A tyrosine is the most distinctive feature of the site described here, because one side chain offers both a broad aromatic ring and a polar hydroxyl. It belongs to an ATP-cone domain-containing protein from Clostridium, and ATP-cones are best known as the nucleotide-binding regulatory domains of ribonucleotide reductases. The binder is a small helical protein of 63 residues. Every structure and every outcome below was computed, not measured; the effects are plausible forecasts from a structural model that no experiment has checked.

Target sequence: MKVIKRDGRIEEFVIDKVRTSLARTSDEAKNPLTDGDLKVIEERIMRDLMALKKDKIESRQIRDVILEKLNYCGFSGIARKYESRK

Starting binder sequence: GLEDLSPDEQERIFRERFGPRLPPEALRRIDRRVYELEDELGRPVSFLDVAAAVLAEMAREAQ

Modelled complex:
């Protein structure tokens, strides 16, 4: 699965980058996600991304899936912090 | 606000003050979501955060 960046570049999708970003954001929100939390959130993100049945996914769509899963799991404070990043 | 109270008090007060004014399905969906998430995550979750998520979903469905 590939990511289409905002500038049109195509990169490999690496879930570990999402994991790292979520962990950092959760610390910034003063609500640290455990490794167990991250595994659950990642599994839900991957399931939704795979359900799109696309070889290439826009980075904006990946961001929307991440925000949706954070809110679904009850991490709305972390979702707001994640959304505020540029 | 409610977020300053203990988790048990947050849930109890939410049910008492807001429960009667919610659609009948709302509390059932919140309870199911809390159960499913606590099982999946292996730890307690915030009742208020889950309630907010479920109510936001229901509001979008009604549009």
């Amino acid at each position: 699965m590939k990511v289409i960046k905002r500038d049109g570049r195509i990169e490999e999708f690496v879930i570990d980058k999402v994991r790292t970003s979520l962990a950092r954001t959760s610390d910034e929100a003063k609500n640290p996600l455990t490794d167990g939390d991250l595994k659950v959130i990642e599994e839900r993100i991957m399931r939704d991304l795979m359900a799109l049945k696309k070889d290439k996914i826009e980075s904006r769509q990946i961001r929307d899936v991440i925000l949706e899963k954070l809110n679904y799991c009850g991490f709305s404070g972390i979702a707001r912090k994640y959304e505020s990043r540029k | 606000g409610l977020e300053d109270l203990s988790p048990d008090e947050q849930e109890r007060i939410f049910r008492e003050r807001f429960g009667p004014r919610l659609p009948p399905e709302a509390l059932r969906r919140i309870d199911r979501r809390v159960y499913e998430l606590e099982d999946e995550l292996g730890r307690p979750v915030s009742f208020l955060d889950v309630a907010a998520a479920v109510l936001a979903e229901m509001a979008r469905e009604a549009q």

The tyrosine is the target's Y72. It lies at the end of a helix, next to C73, and the chain then runs through a short loop, G74 and F75, to S76 and G77. A second target helix contributes D37, V40, I41 and R44, and E68 sits one turn before Y72. The site therefore mixes greasy surface with charges of both signs. The model found no clear placement for the starting binder on this surface, so its contacts could not be read with any trust. Each candidate below carried one substitution and was compared with the running best, which at first was the starting binder.

The first candidate carried E36R, a swap of negative for positive charge on the binder's helix 2. The modelled interaction stayed about the same, and the running best kept E36. Neither version had a clear placement on the target, so the contacts could not explain the result or show what either side chain did there.

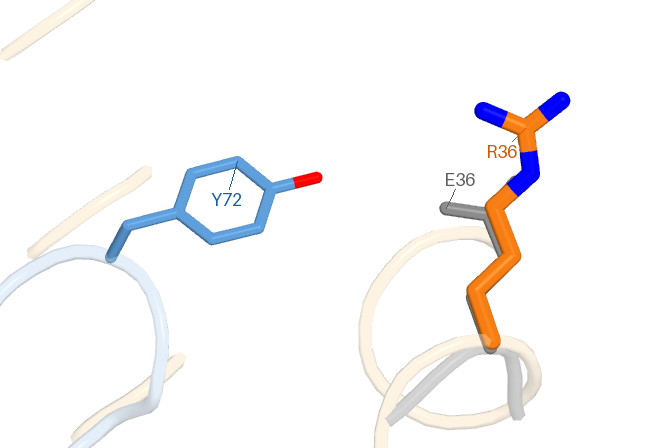
Close-up of E36R, with the old side chain in gray, the new one in orange and the target's Y72 in blue. Each close-up shows one of several predicted models, with close polar atoms joined by dashes; some don't hold up in repeat predictions, and the text doesn't count them.

V45P came next, in a loop of the binder. The modelled interaction got stronger, and P45 was carried forward into the running best. V45 had no readable contacts, while P45 lightly brushed the target's C73. So slight a touch seems unlikely to account for the gain alone; proline's stiffness may have helped to steady the loop.

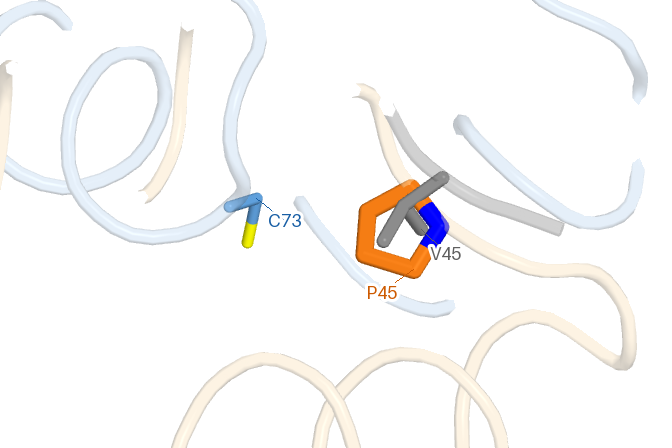
Close-up of V45P, with the target's C73 drawn.

The next substitution, L37R, put a long charged side chain on helix 2 in place of a greasy one. The modelled interaction got much weaker, so L37 was retained. In the running best, L37 nestled against the target's Y72 and C73; with R37, the model no longer found a clear placement. A likely reason is that a charged group is a poor substitute for leucine against a largely nonpolar patch.

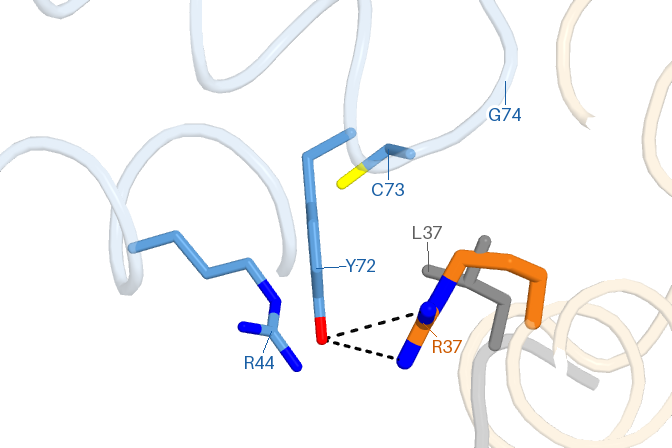
Close-up of L37R, with the target's R44, Y72, C73 and G74 drawn.

At position 33, also on helix 2, R33F exchanged a charged side chain for an aromatic one. The result was a much weaker modelled interaction, and R33 stayed. R33 had rested against the target's Y72, a contact that could not be traced once F33 was in place. Phenylalanine could still offer a flat surface to the tyrosine, but not arginine's positive charge, which may be part of what was missed.

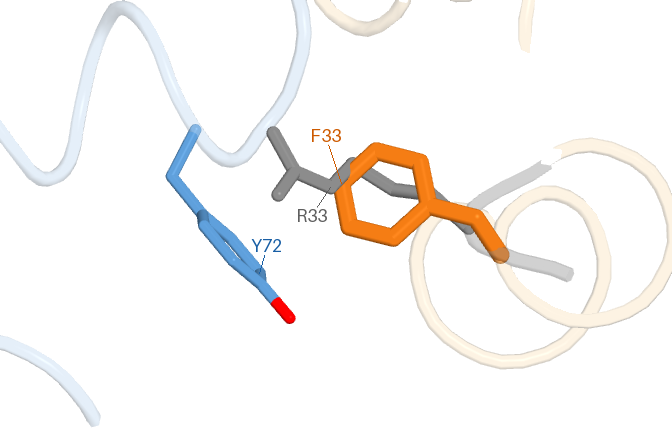
Close-up of R33F, with F33 laid onto the earlier design's pose and the target's Y72 drawn.

E57Q then changed helix 3, keeping the side chain's size and polarity but removing its negative charge. The modelled interaction weakened greatly, and the running best held on to E57. E57 had made only a glancing contact with the target's Y72, and the candidate had no clear placement. That small contact does not explain so large a loss; the missing charge is a possible cause, though its role was not visible.

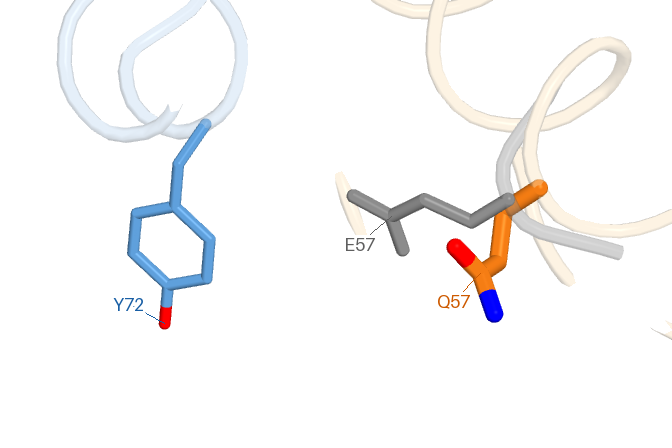
Close-up of E57Q, with the target's Y72 drawn.

With E40D, a helix 2 side chain was shortened while its acidic group was kept. The modelled interaction was essentially unchanged, so the substitution was not adopted. Both E40 and D40 lay against the target's V40 and formed a salt bridge with its R44. The shared negative charge probably explains why the two were so alike.

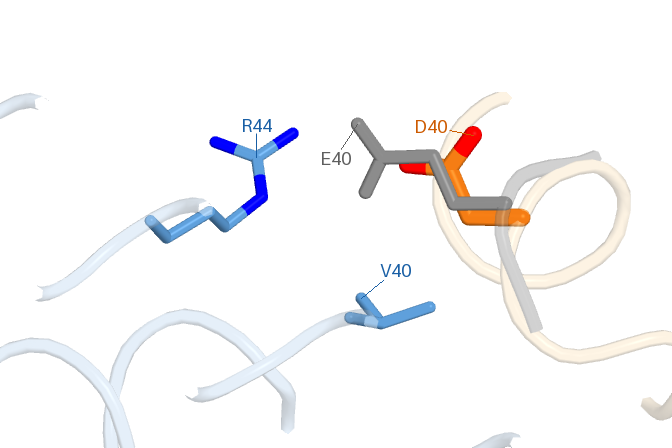
Close-up of E40D, with the target's V40 and R44 drawn.

D49V replaced an acidic side chain on helix 3 with a greasy one of modest size. This made the modelled interaction much weaker, and D49 remained in the running best. D49 had sat against the target's G74 and hydrogen-bonded to S76; V49 left no clear placement. Valine's side chain cannot form hydrogen bonds, so the loss of that polar partner for S76 is a reasonable explanation.

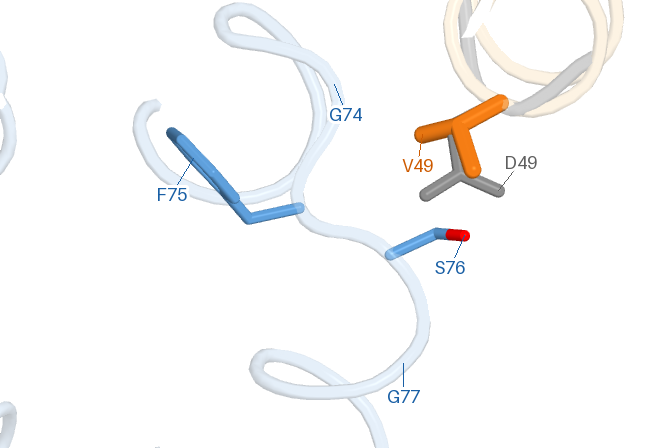
Close-up of D49V, with V49 laid onto the earlier design's pose and the target's G74, F75, S76 and G77 drawn.

Another helix 2 substitution, L41S, traded a bulky greasy side chain for a small polar one. The modelled interaction became far weaker, and L41 was kept. L41 had covered parts of the target's D37 and V40, whereas the candidate with S41 had no dependable placement. Serine probably offered too little nonpolar surface to replace leucine here.

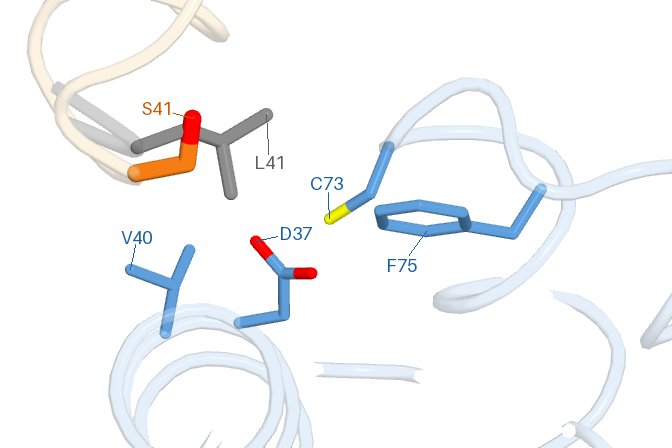
Close-up of L41S, with S41 laid onto the earlier design's pose and the target's D37, V40, C73 and F75 drawn.

R33K returned to position 33 and kept the positive charge. Even so, the modelled interaction got much weaker, and R33 stayed in the running best. The arginine's contact with the target's Y72 was again lost along with any clear placement. Positive charge alone was evidently not enough in the model; arginine's broader, flat charged group may suit the tyrosine better than lysine's compact one.

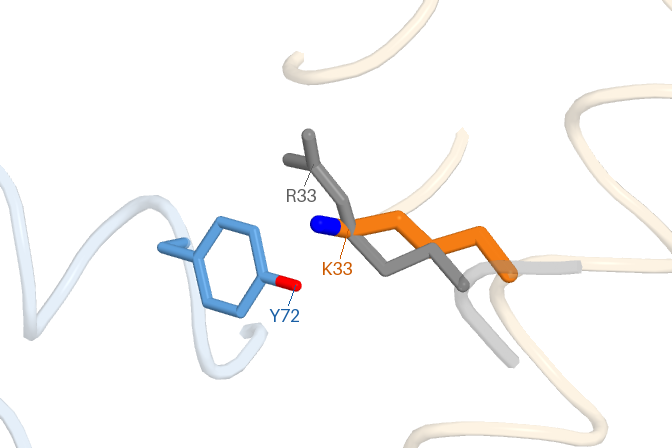
Close-up of R33K, with the target's Y72 drawn.

E40R reversed the charge at a position where a shorter acid had already been tried. The modelled interaction was much weaker, leaving E40 in place. E40 had paired with the target's R44 and touched V40, and neither contact could be read for R40. Two positive charges would be expected to repel, which fits both this loss and the near-equivalence of D40.

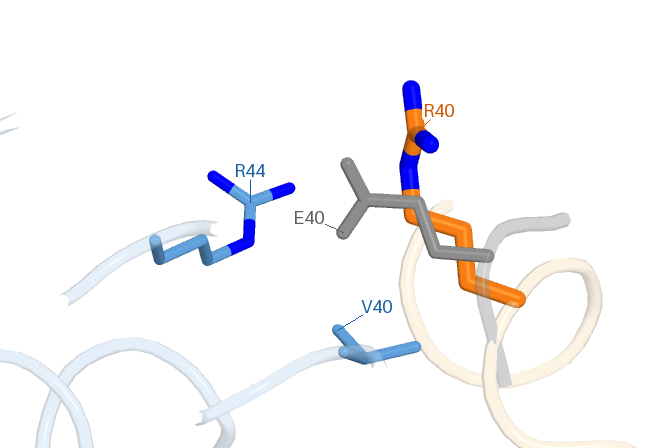
Close-up of E40R, with the target's V40 and R44 drawn.

R33D placed a short, negatively charged side chain where the arginine had been. Again the modelled interaction dropped sharply, and R33 was retained. D33 kept neither the length nor the positive charge that R33 had brought to the target's Y72, and no clear placement remained. Either loss could have contributed, and this substitution cannot separate them.

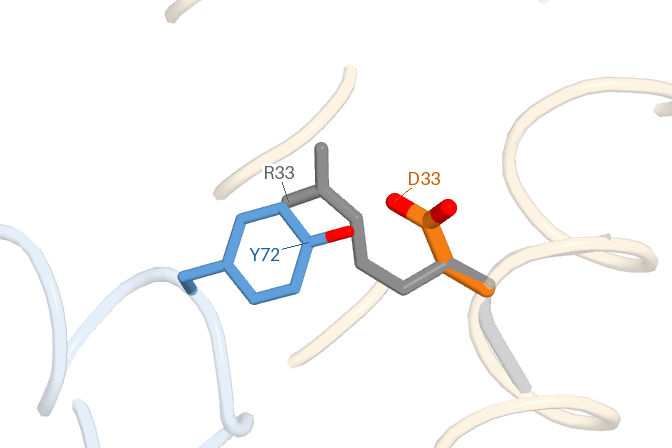
Close-up of R33D, with D33 laid onto the earlier design's pose and the target's Y72 drawn.

E57A cut the helix 3 side chain back to a single methyl group. It left the modelled interaction much weaker, so E57 stayed. As before, the only contact recorded for E57 was a faint one with the target's Y72, too small to explain the size of the effect. Alanine and glutamine both lack the negative charge, which hints that the charge matters without showing how.

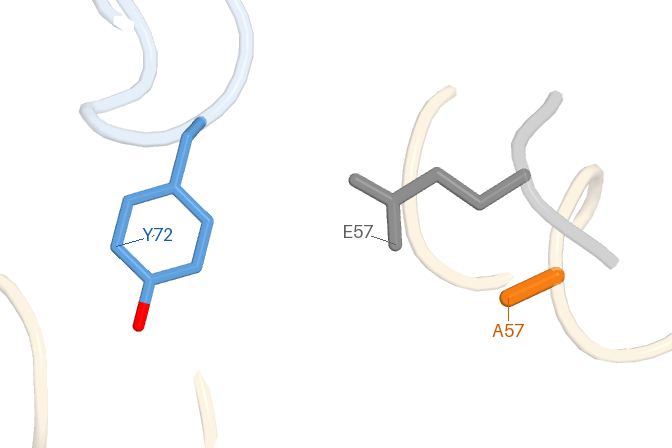
Close-up of E57A, with the target's Y72 drawn.

E36P brought proline into helix 2. The modelled interaction got much weaker, and E36 was kept. At this stage E36 only grazed the target's Y72, so losing that contact would hardly seem decisive. Proline commonly disrupts helices, and a disturbance to helix 2, which carried several other contacts, is the likelier cause.

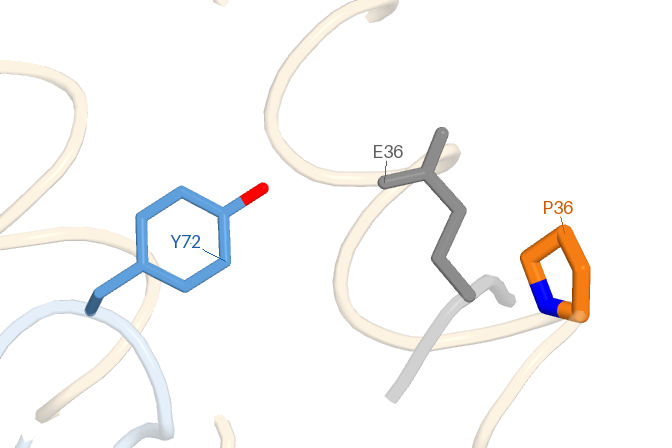
Close-up of E36P, with P36 laid onto the earlier design's pose and the target's Y72 drawn.

E3Y lay far from these helices in sequence, in a loop near the binder's start, and replaced an acid with a large aromatic residue. The modelled interaction got much stronger, and Y3 joined P45 in the running best. Neither E3 nor Y3 kept a steady contact with the target. The contacts therefore do not explain the gain, and it should not be read as a new tyrosine contact at the interface.

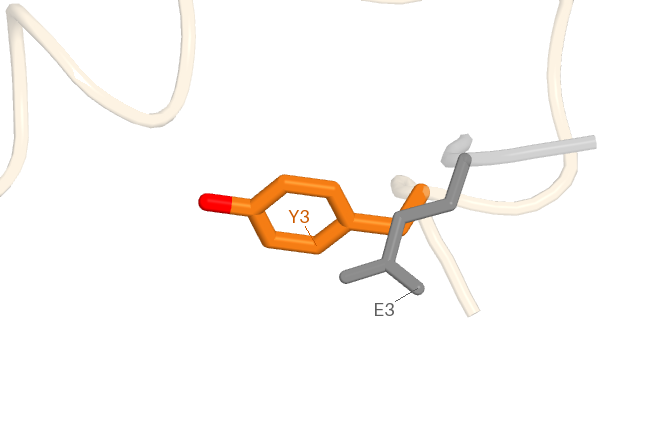
Close-up of E3Y, where no target residue is close enough to be drawn.

R43Y altered a loop residue just after helix 2, exchanging positive charge for an aromatic ring. The modelled interaction weakened markedly, and the running best kept R43. R43 had formed a salt bridge with the target's D37, and Y43 left no clear placement. Tyrosine normally carries no charge, so it could not replace that pairing, which probably accounts for at least part of the loss.

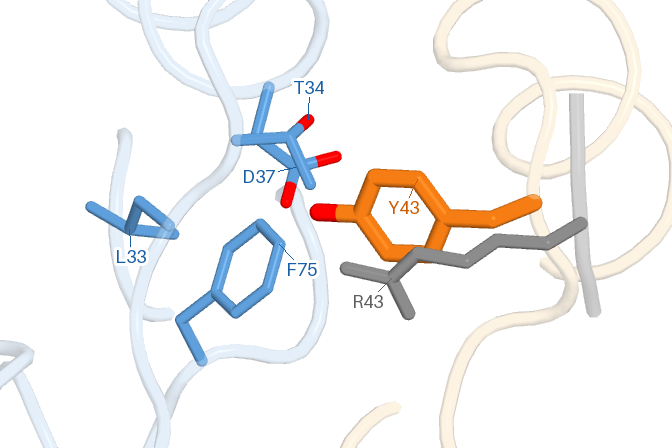
Close-up of R43Y, with Y43 laid onto the earlier design's pose and the target's L33, T34, D37 and F75 drawn.

E40R was then tested a second time, now in a running best that carried both P45 and Y3. The modelled interaction was once more much weaker, and E40 remained. The same contacts were at stake: the salt bridge with the target's R44 and the surface against V40. The improved background did not rescue the reversed charge, in keeping with the expected repulsion between two arginines.

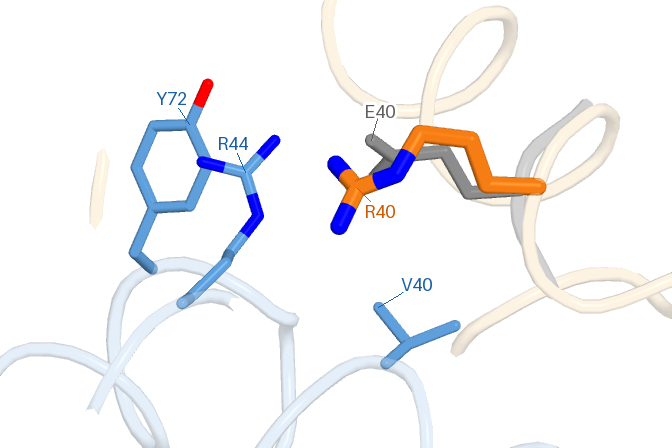
Close-up of E40R in the running best with P45 and Y3, with the target's V40, R44 and Y72 drawn.

R33L gave position 33 a greasy side chain with no charge and no ring. The modelled interaction fell off steeply, and R33 was retained. The contact with the target's Y72 was lost, as was a clear placement. Leucine can touch an aromatic ring, but it has no counterpart to arginine's flat, charged group, the combination that none of the replacements tried at this position supplied.

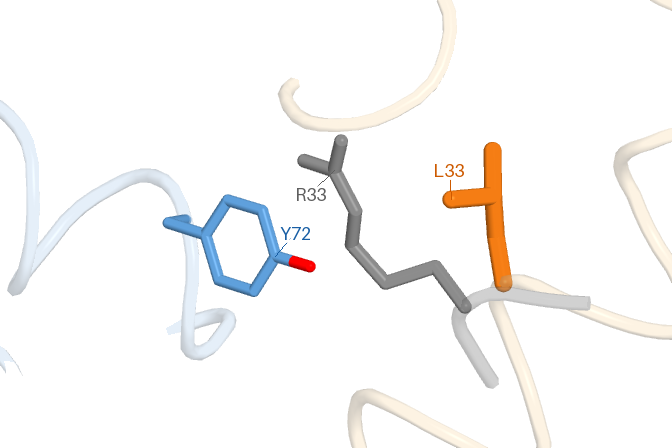
Close-up of R33L, with L33 laid onto the earlier design's pose and the target's Y72 drawn.

L41F enlarged a greasy side chain on helix 2 and made it aromatic. The modelled interaction got much stronger, and F41 was carried forward. L41 had been touching the target's D37, V40 and F75; F41 kept all three and added I41 and C73. Its larger nonpolar surface probably suited this pocket-lining group better. Elsewhere, E36 gained a salt bridge with the target's R44 and a hydrogen bond to Y72, so the whole effect need not come from F41 alone.

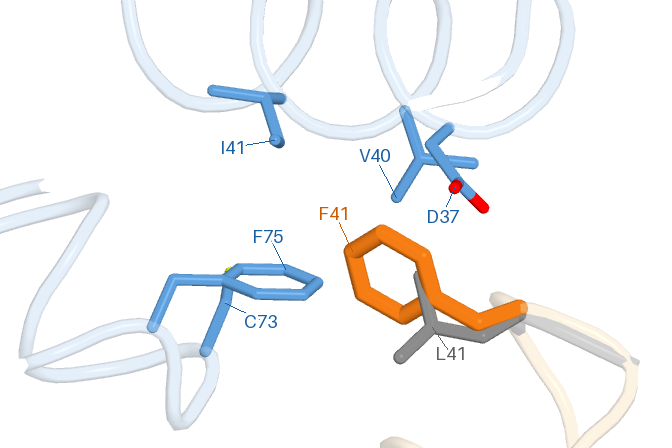
Close-up of L41F, with the target's D37, V40, I41, C73 and F75 drawn.

The overall best design was therefore the one carrying E3Y, L41F and V45P together. Its modelled interaction was much stronger than that of the starting binder, and the model now placed it clearly on the target.

Final binder sequence: GLYDLSPDEQERIFRERFGPRLPPEALRRIDRRVYELEDEFGRPPSFLDVAAAVLAEMAREAQ

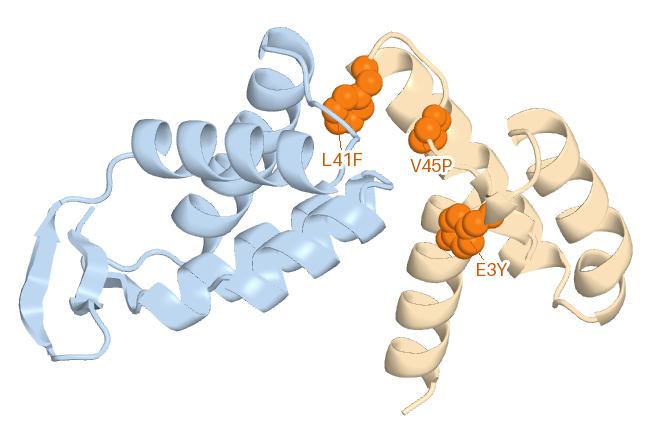
The whole final complex, with the target in pale blue, the binder in pale orange and the side chains that differ from the start shown as orange spheres.

Taken together, the predictions favored a binder whose helix 2 carried most of the interface. Positions 37 and 41 called for greasy side chains: leucine at 37 against the target's Y72 and C73, and phenylalanine at 41 across V40, I41, C73, F75 and the edge offered by D37. The charged or small polar replacements tried there were best avoided. Position 33 favored arginine specifically, since lysine, aspartate, leucine and phenylalanine all weakened the modelled interaction.

Charge matching came next. Position 40 favored an acid, either glutamate or aspartate, facing the target's R44, and arginine there was to be avoided. Position 43 favored arginine facing D37. On helix 3, position 49 favored aspartate, which in the final model hydrogen-bonded to both the side chain and the backbone of S76.

Other lessons deserve more caution. Glutamate at 36 paired with R44 and Y72 in the final model, yet arginine there was tried only before any clear placement existed; the firmer warning is against proline within that helix. Glutamate at 57 was favored over glutamine and alanine, although it sat near the target's E68, a like charge that would be expected to repel, so its benefit remains unexplained. Proline at 45 helped with only a slight contact, and tyrosine at 3 helped with none. Those two are reminders that a substitution can improve a prediction without visibly touching the target, and that such gains especially need testing at the bench.